Side-chain replacements in a nanobody against a nitroreductase

The target was a nitroreductase from Pontibacter: MATSTENKIAVHQLIESRWSPRAFTNESVSEEQMETLFEAARWAPSAMNEQPWRFIYATKENREAFDKLFSCLVEGNSWAKNASALFITVAKKNYDFNGKLNSVALHDVGLATGNILLQATDMGLHVHLMGGYDAARAQVVLGIPEGFEPVAMGAVGYAGDPESLPEGLKTRELAPRQRKPLSELAFKGEWNQQ

The starting nanobody, numbered sequentially along its chain, was: QVQLQESGGGLVQPGGSLRLSCAASGSGFEKFHVGWYRQDPGKGRELVALIIKVGIGAYAGSVKGRFTISRDNAKNTVYLEMSSLKPEDTAVYYCNAYRLLSAFSGLDFWGQGTQVTVSS

Folding the sequences together gives this model.
Amino acid sequence: MATSTENKIAVHQLIESRWSPRAFTNESVSEEQMETLFEAARWAPSAMNEQPWRFIYATKENREAFDKLFSCLVEGNSWAKNASALFITVAKKNYDFNGKLNSVALHDVGLATGNILLQATDMGLHVHLMGGYDAARAQVVLGIPEGFEPVAMGAVGYAGDPESLPEGLKTRELAPRQRKPLSELAFKGEWNQQ
Amino acid sequence: QVQLQESGGGLVQPGGSLRLSCAASGSGFEKFHVGWYRQDPGKGRELVALIIKVGIGAYAGSVKGRFTISRDNAKNTVYLEMSSLKPEDTAVYYCNAYRLLSAFSGLDFWGQGTQVTVSS
Repeated sequence: MATSTENKIAVHQLIESRWSPRAFTNESVSEEQMETLFEAARWAPSAMNEQPWRFIYATKENREAFDKLFSCLVEGNSWAKNASALFITVAKKNYDFNGKLNSVALHDVGLATGNILLQATDMGLHVHLMGGYDAARAQVVLGIPEGFEPVAMGAVGYAGDPESLPEGLKTRELAPRQRKPLSELAFKGEWNQQ
Repeated sequence: QVQLQESGGGLVQPGGSLRLSCAASGSGFEKFHVGWYRQDPGKGRELVALIIKVGIGAYAGSVKGRFTISRDNAKNTVYLEMSSLKPEDTAVYYCNAYRLLSAFSGLDFWGQGTQVTVSS
């Protein structure tokens, strides 16, 4: 696994080292480890402290639940069948206190998911987030009620040997990590200002 | 290529039962997830039951406890057992076989539909 050696600005090691493998070992992830990930998510900030995030998950030992989650993924994400656990993040769309649309619900679910990624990294686990799933069918398969919508899916496990992947995926797993220059992402005062 | 043919629709009294069948021709049906949709005139299709390729069924809240989906891959057929039927269940029922290939592409095959009418 390669990392950039030209980082001029130091950040916390968990932020720098976090990465998204597709190859996982056969090692199980416990219910307690999954609970720890969702506890980390629980401490994310949210508008009005709405806490609009919900999570549906299964370890591979819960065969039926795991198969239901896996069935929601596109076949390009079939490598996730070898993960130790799968989860889906779900957003509550409206505020409880007034029933109005929470326009930042998806944003706040992303904050909670970011906590999951860093917590997993600290525990020696890895998470790969996926947008390649069928949200409409997931609603029915997973019993997600009206007023809630799926956001992303994730695979959890211990990083495995890239040789276990098909060649195209192995190539992606071994590719050097790249990041856009900070000047393309952060602007002083106005769009595209240096 | 998958071709689907629904059968088993008809007229039934409230509280009655029907069994719908979705027979597939073509290769690879066992690789598909299958859904049953229903449609009132002038409205979009509503997913009511779905069976993933490994045989686990799931149901919309409006039919949970009353409908049961199952599949027989040896016969290339998916069944929808409908019980405790209500006038609200009146619709054309469509079978859909699908595979999710990528975020931007998939295979989606539909039957021609079978009419279910629930009235006294």

All structures, and all verdicts on whether binding rose, fell or held, were computed rather than measured.

The first mutant had phenylalanine in place of the binder's Leu50, a CDR2 residue lying against the target's Val141, and lysine in place of Asn96, a CDR3 residue hydrogen-bonded to the target's Arg137. Predicted affinity decreased sharply, and no reliable complex emerged. Lysine may have been repelled by the arginine, or the ring may have been too bulky.

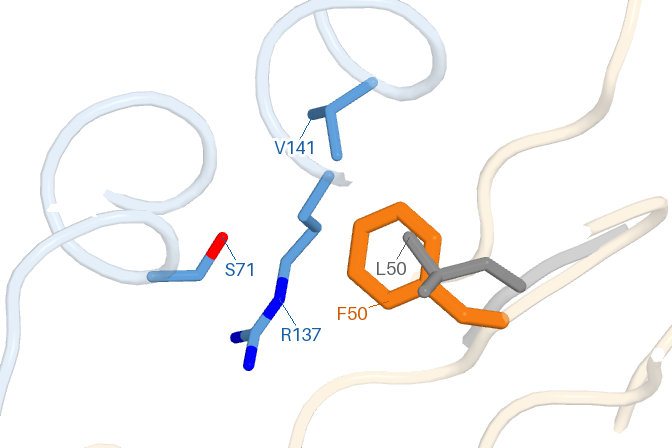
Phenylalanine (orange) in place of Leu50 (gray), with the target's Ser71, Arg137 and Val141 (blue). The close-ups each come from a single predicted structure, whose polar contacts are dashed; only those that persist from model to model count as bonds in the text.

Again from the starting design came serine in place of Ala58, which rested on the target's Val140 and Val141, and aspartate in place of Asn96, the partner of Arg137. This mutant ranked higher and became the running best. Ser58 added a hydrogen bond to the backbone of Val141, and Asp96 formed a salt bridge with Arg137. Each improved the polar match with little added bulk, so either could have been responsible.

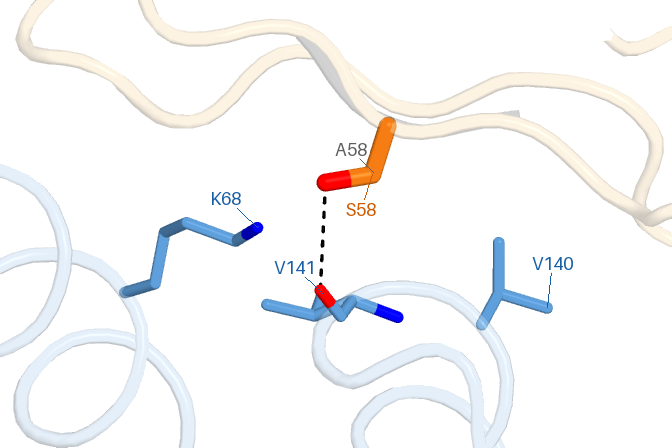
Serine in place of Ala58, with the target's Lys68, Val140 and Val141.

Next came valine in place of Ile52, which touched the target's Asp67, Lys68 and Ser71, and tyrosine in place of Leu100, which met the target's Val74 and Asp134 and made a main-chain hydrogen bond with Glu75. The pair was computed to be strongly unfavorable, with no dependable binding mode. Valine may have left a gap, or tyrosine may have crowded the target's loop.

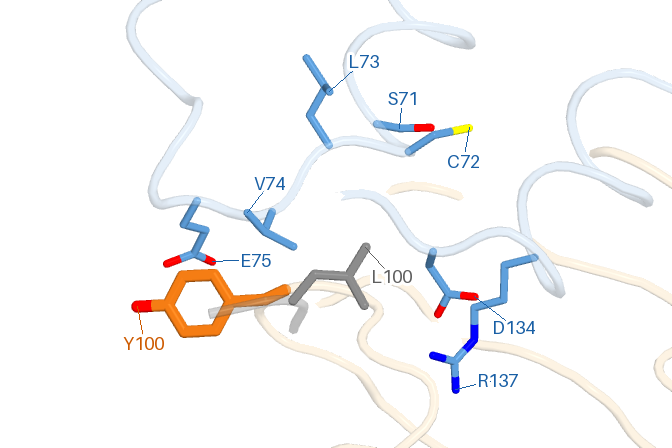
Tyrosine in place of Leu100, overlaid on the earlier pose, with target residues including Val74, Glu75 and Asp134.

Isoleucine was then put in place of Leu50, which by now touched both Arg137 and Val141 on the target. Predicted affinity increased, and Ile50 joined Ser58 and Asp96 in the running best. Its partners were unchanged, so the contacts did not explain the gain. Branching nearer the backbone may have given a closer fit.

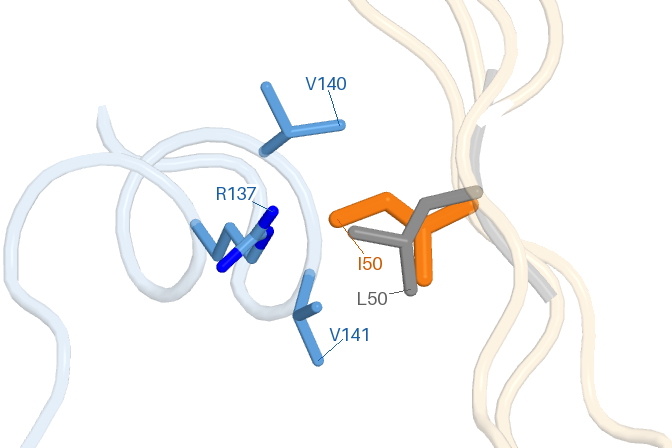
Isoleucine in place of Leu50, with the target's Arg137, Val140 and Val141.

The following mutant had asparagine in place of His33, a CDR1 residue against the target's Ser71, and alanine in place of Ser58, the hydrogen-bond donor to Val141. It ranked far lower and could not be placed with confidence. The starting design had docked with Ala58, which cast suspicion on the loss of the histidine ring without proving it.

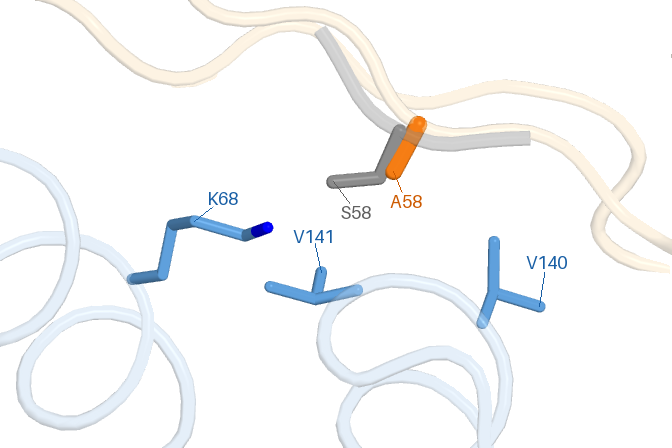
Alanine in place of Ser58, with the target's Lys68, Val140 and Val141.

Aspartate in place of Ser58, beside the target's Val141, was combined with threonine in place of Asp96, the salt-bridge partner of Arg137. These replacements were expected to reduce affinity greatly, and the modelled complex was unreliable. Aspartate normally cannot donate serine's hydrogen bond and threonine has no charge, so both sites may have suffered.

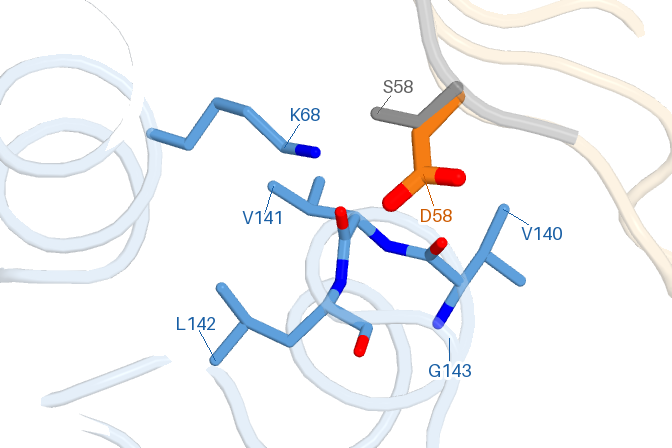
Aspartate in place of Ser58, overlaid on the earlier pose, with target residues including Lys68, Val140 and Val141.

Another mutant carried tyrosine in place of Ile50, which lay against the target's Arg137 and Val141, and tryptophan in place of Tyr59, which only grazed Val140. Predicted affinity decreased steeply, and no convincing arrangement was found. Crowding at the more engaged position 50 seemed the likelier cause, although the replacements were not separated.

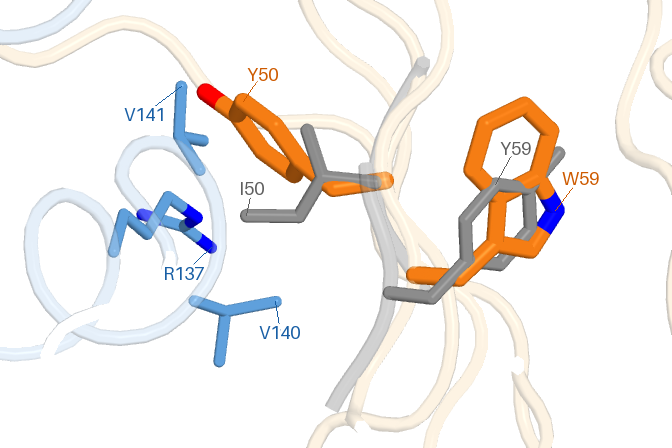
Tyrosine in place of Ile50 and tryptophan in place of Tyr59, with the target's Arg137, Val140 and Val141.

Leucine in place of Ile50 and alanine in place of Ser58 then restored the starting residues at two positions touching the target's Val141. This mutant ranked lower. Leu50 met Val140 and Val141 but not Arg137, and Ala58 touched Val141 without a hydrogen bond. Leucine had already ranked below isoleucine, so the serine's own contribution remained uncertain.

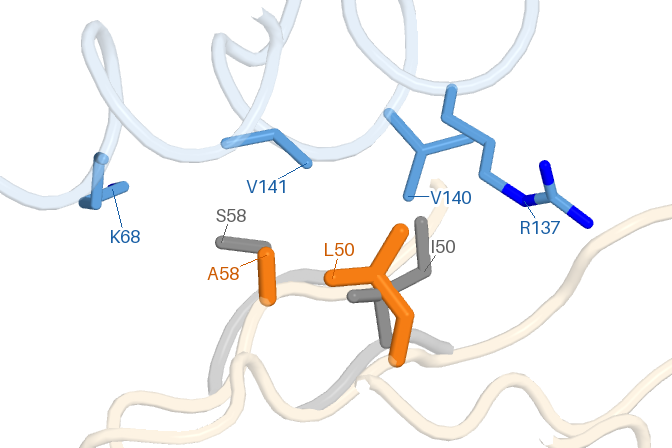
Leucine in place of Ile50 and alanine in place of Ser58, with the target's Lys68, Arg137, Val140 and Val141.

Aspartate in place of Ser58, the residue bonded to the backbone of the target's Val141, was also tried alone. It was computed to be highly unfavorable. Asp58 gained a salt bridge with the target's Lys68 and still touched Val141, but the hydrogen bond disappeared, and the binder's Val54 lost contact with the target's Asp67. A charge beside a valine and a backbone carbonyl probably cost more than the salt bridge returned.

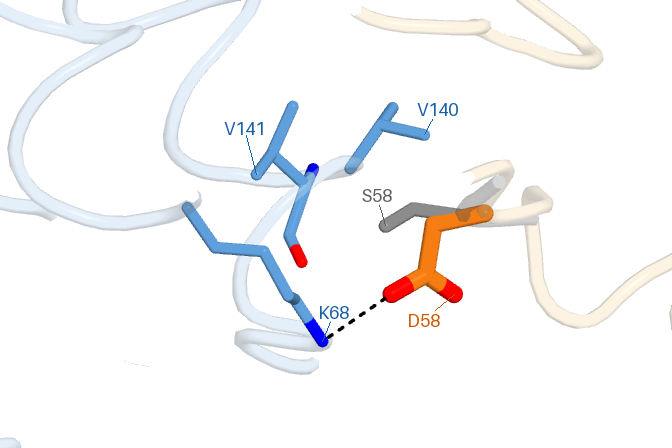
Aspartate in place of Ser58, with the target's Lys68, Val140 and Val141.

Then came glutamate in place of His33, which leaned on the target's Ser71, and tryptophan in place of Ala103, a CDR3 residue that brushed the target's Val74 and Gly132. The mutant ranked much lower. Trp103 lay over Gly131 and Gly132 and hydrogen-bonded to the backbone of Gly131, while Glu33 hardly reached Ser71. The weakened contact at position 33 may have outweighed the new ones, though the tryptophan could also have strained its loop.

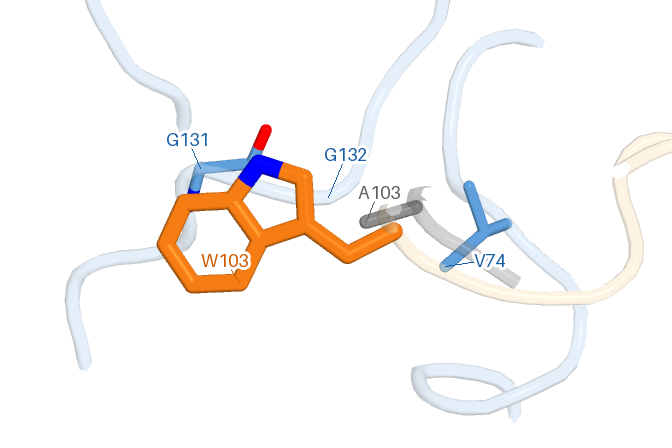
Tryptophan in place of Ala103, with the target's Val74, Gly131 and Gly132.

Threonine in place of Ile56, which lay along the target's Glu64 and Lys68, was paired with glycine in place of Ser102, which skimmed Val74. A large decrease in affinity was predicted, with no trustworthy docking. Threonine offers less nonpolar surface to the carbon stems of those charged residues, and glycine may have loosened CDR3.

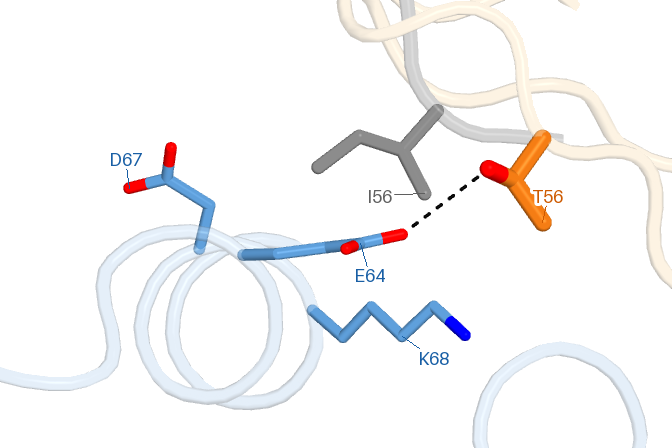
Threonine in place of Ile56, with the target's Glu64, Asp67 and Lys68.

Leucine alone was put in place of Asp96, which paired with the target's Arg137. This was expected to reduce affinity severely, and the binder found no well-supported position. Leucine can neither balance the arginine's charge nor accept its hydrogen bonds. That reading also suited the lysine and threonine mutants, since lysine is positive and threonine is short and neutral.

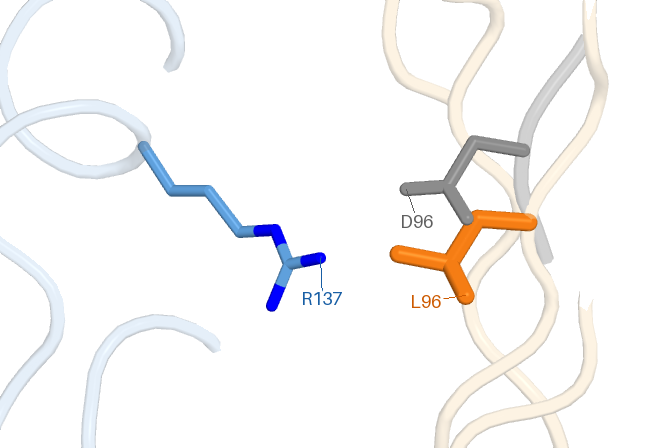
Leucine in place of Asp96, with the target's Arg137.

Tryptophan was next placed at two sites, in place of Ile50 and of Ser58, both in contact with the target's Val141. The combination was computed to be very unfavorable and gave no credible complex. There was probably too little room against this helix for such large rings.

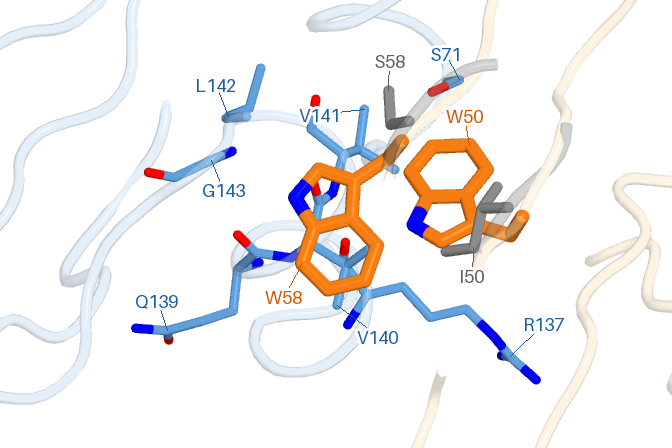
Tryptophan in place of Ile50 and Ser58, overlaid on the earlier pose, with target residues including Arg137, Val140 and Val141.

A further mutant had valine in place of Tyr59, at the fringe of the target's Val140, and isoleucine in place of Leu101, whose main chain hydrogen-bonded to that of the target's Glu75 and Gly76. Predicted affinity increased, and both replacements entered the running best. The contacts were unchanged and offered no explanation. Both new residues branch near the backbone and favor extended chains, so either may have steadied the local shape.

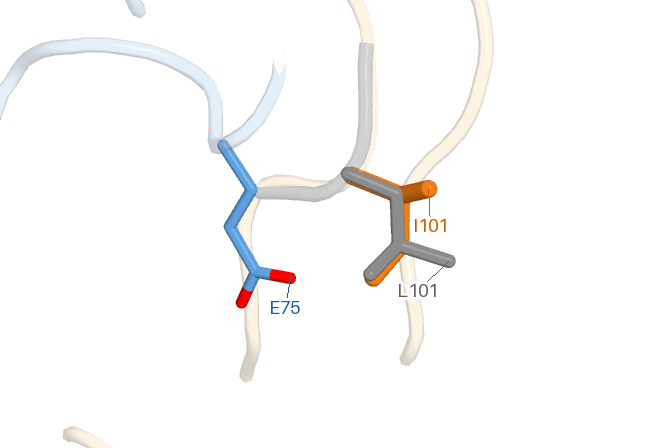
Isoleucine in place of Leu101, with the target's Glu75.

Tyrosine was then tried alone in place of His33, the neighbor of the target's Ser71. This mutant ranked far lower. Tyr33 still touched Ser71, the binder's Lys53 gained a salt bridge with Asp67, and Leu100 gained contact with Phe70 and Glu75. However, the binder's Tyr37 and Asp96 lost their bonds to Arg137, and Val54 left Asp67. The larger ring apparently shifted the binder at the expense of its hold on the arginine.

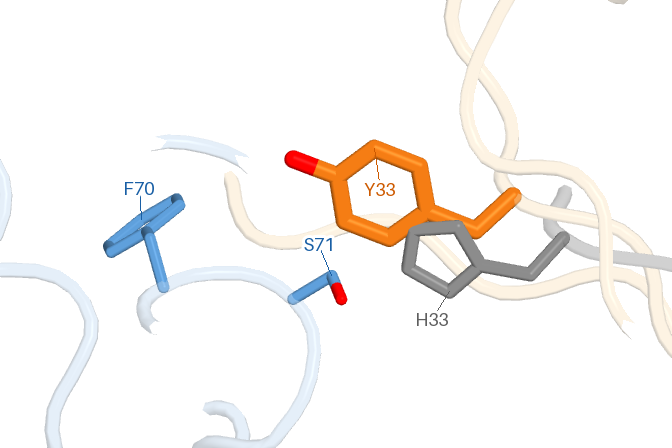
Tyrosine in place of His33, with the target's Phe70 and Ser71.

The best design overall carried Ile50, Ser58, Val59, Asp96 and Ile101. It ranked far higher than the start, and its interface was predicted with confidence.

Its sequence was: QVQLQESGGGLVQPGGSLRLSCAASGSGFEKFHVGWYRQDPGKGRELVAIIIKVGIGSVAGSVKGRFTISRDNAKNTVYLEMSSLKPEDTAVYYCDAYRLISAFSGLDFWGQGTQVTVSS

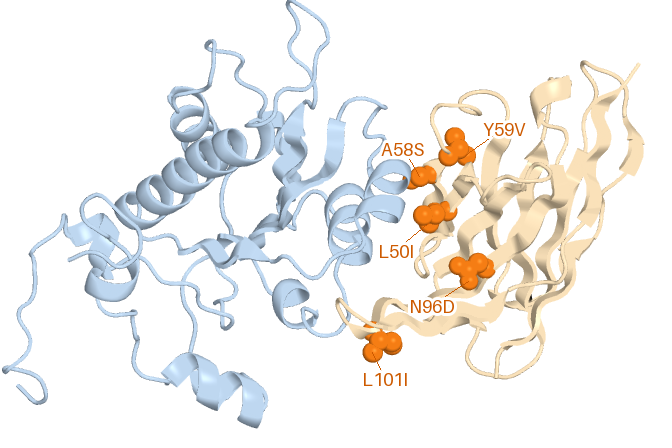
The final complex, with the target pale blue, the binder pale orange and side chains differing from the start as orange spheres.

The predictions favored a binder built around the target's Arg137, with salt bridges from Asp96 and Asp108, a hydrogen bond from Tyr37 and packing from Tyr98. The target's Val140 and Val141 suited aliphatic residues, Leu47 and Ile50, alongside a small hydrogen-bond donor, Ser58. On the helix spanning the target's Glu64 to Ser71, the favored design kept His33 and the nonpolar Ile52, Val54 and Ile56. At the target's Glu75 and Gly76, it used the main chain of Leu100 and Ile101, with Arg99 balancing the glutamate. Several of these binder residues were never varied, so their roles rested on modelled contacts alone.

The clearest things to avoid, each tested singly, were leucine at 96, aspartate at 58 and tyrosine at 33. Aromatic rings at 50 and smaller residues at 52 or 56 also looked unfavorable, though only in paired replacements. The predictions favored keeping the close fit and the hold on Arg137 over adding contacts that disturbed them.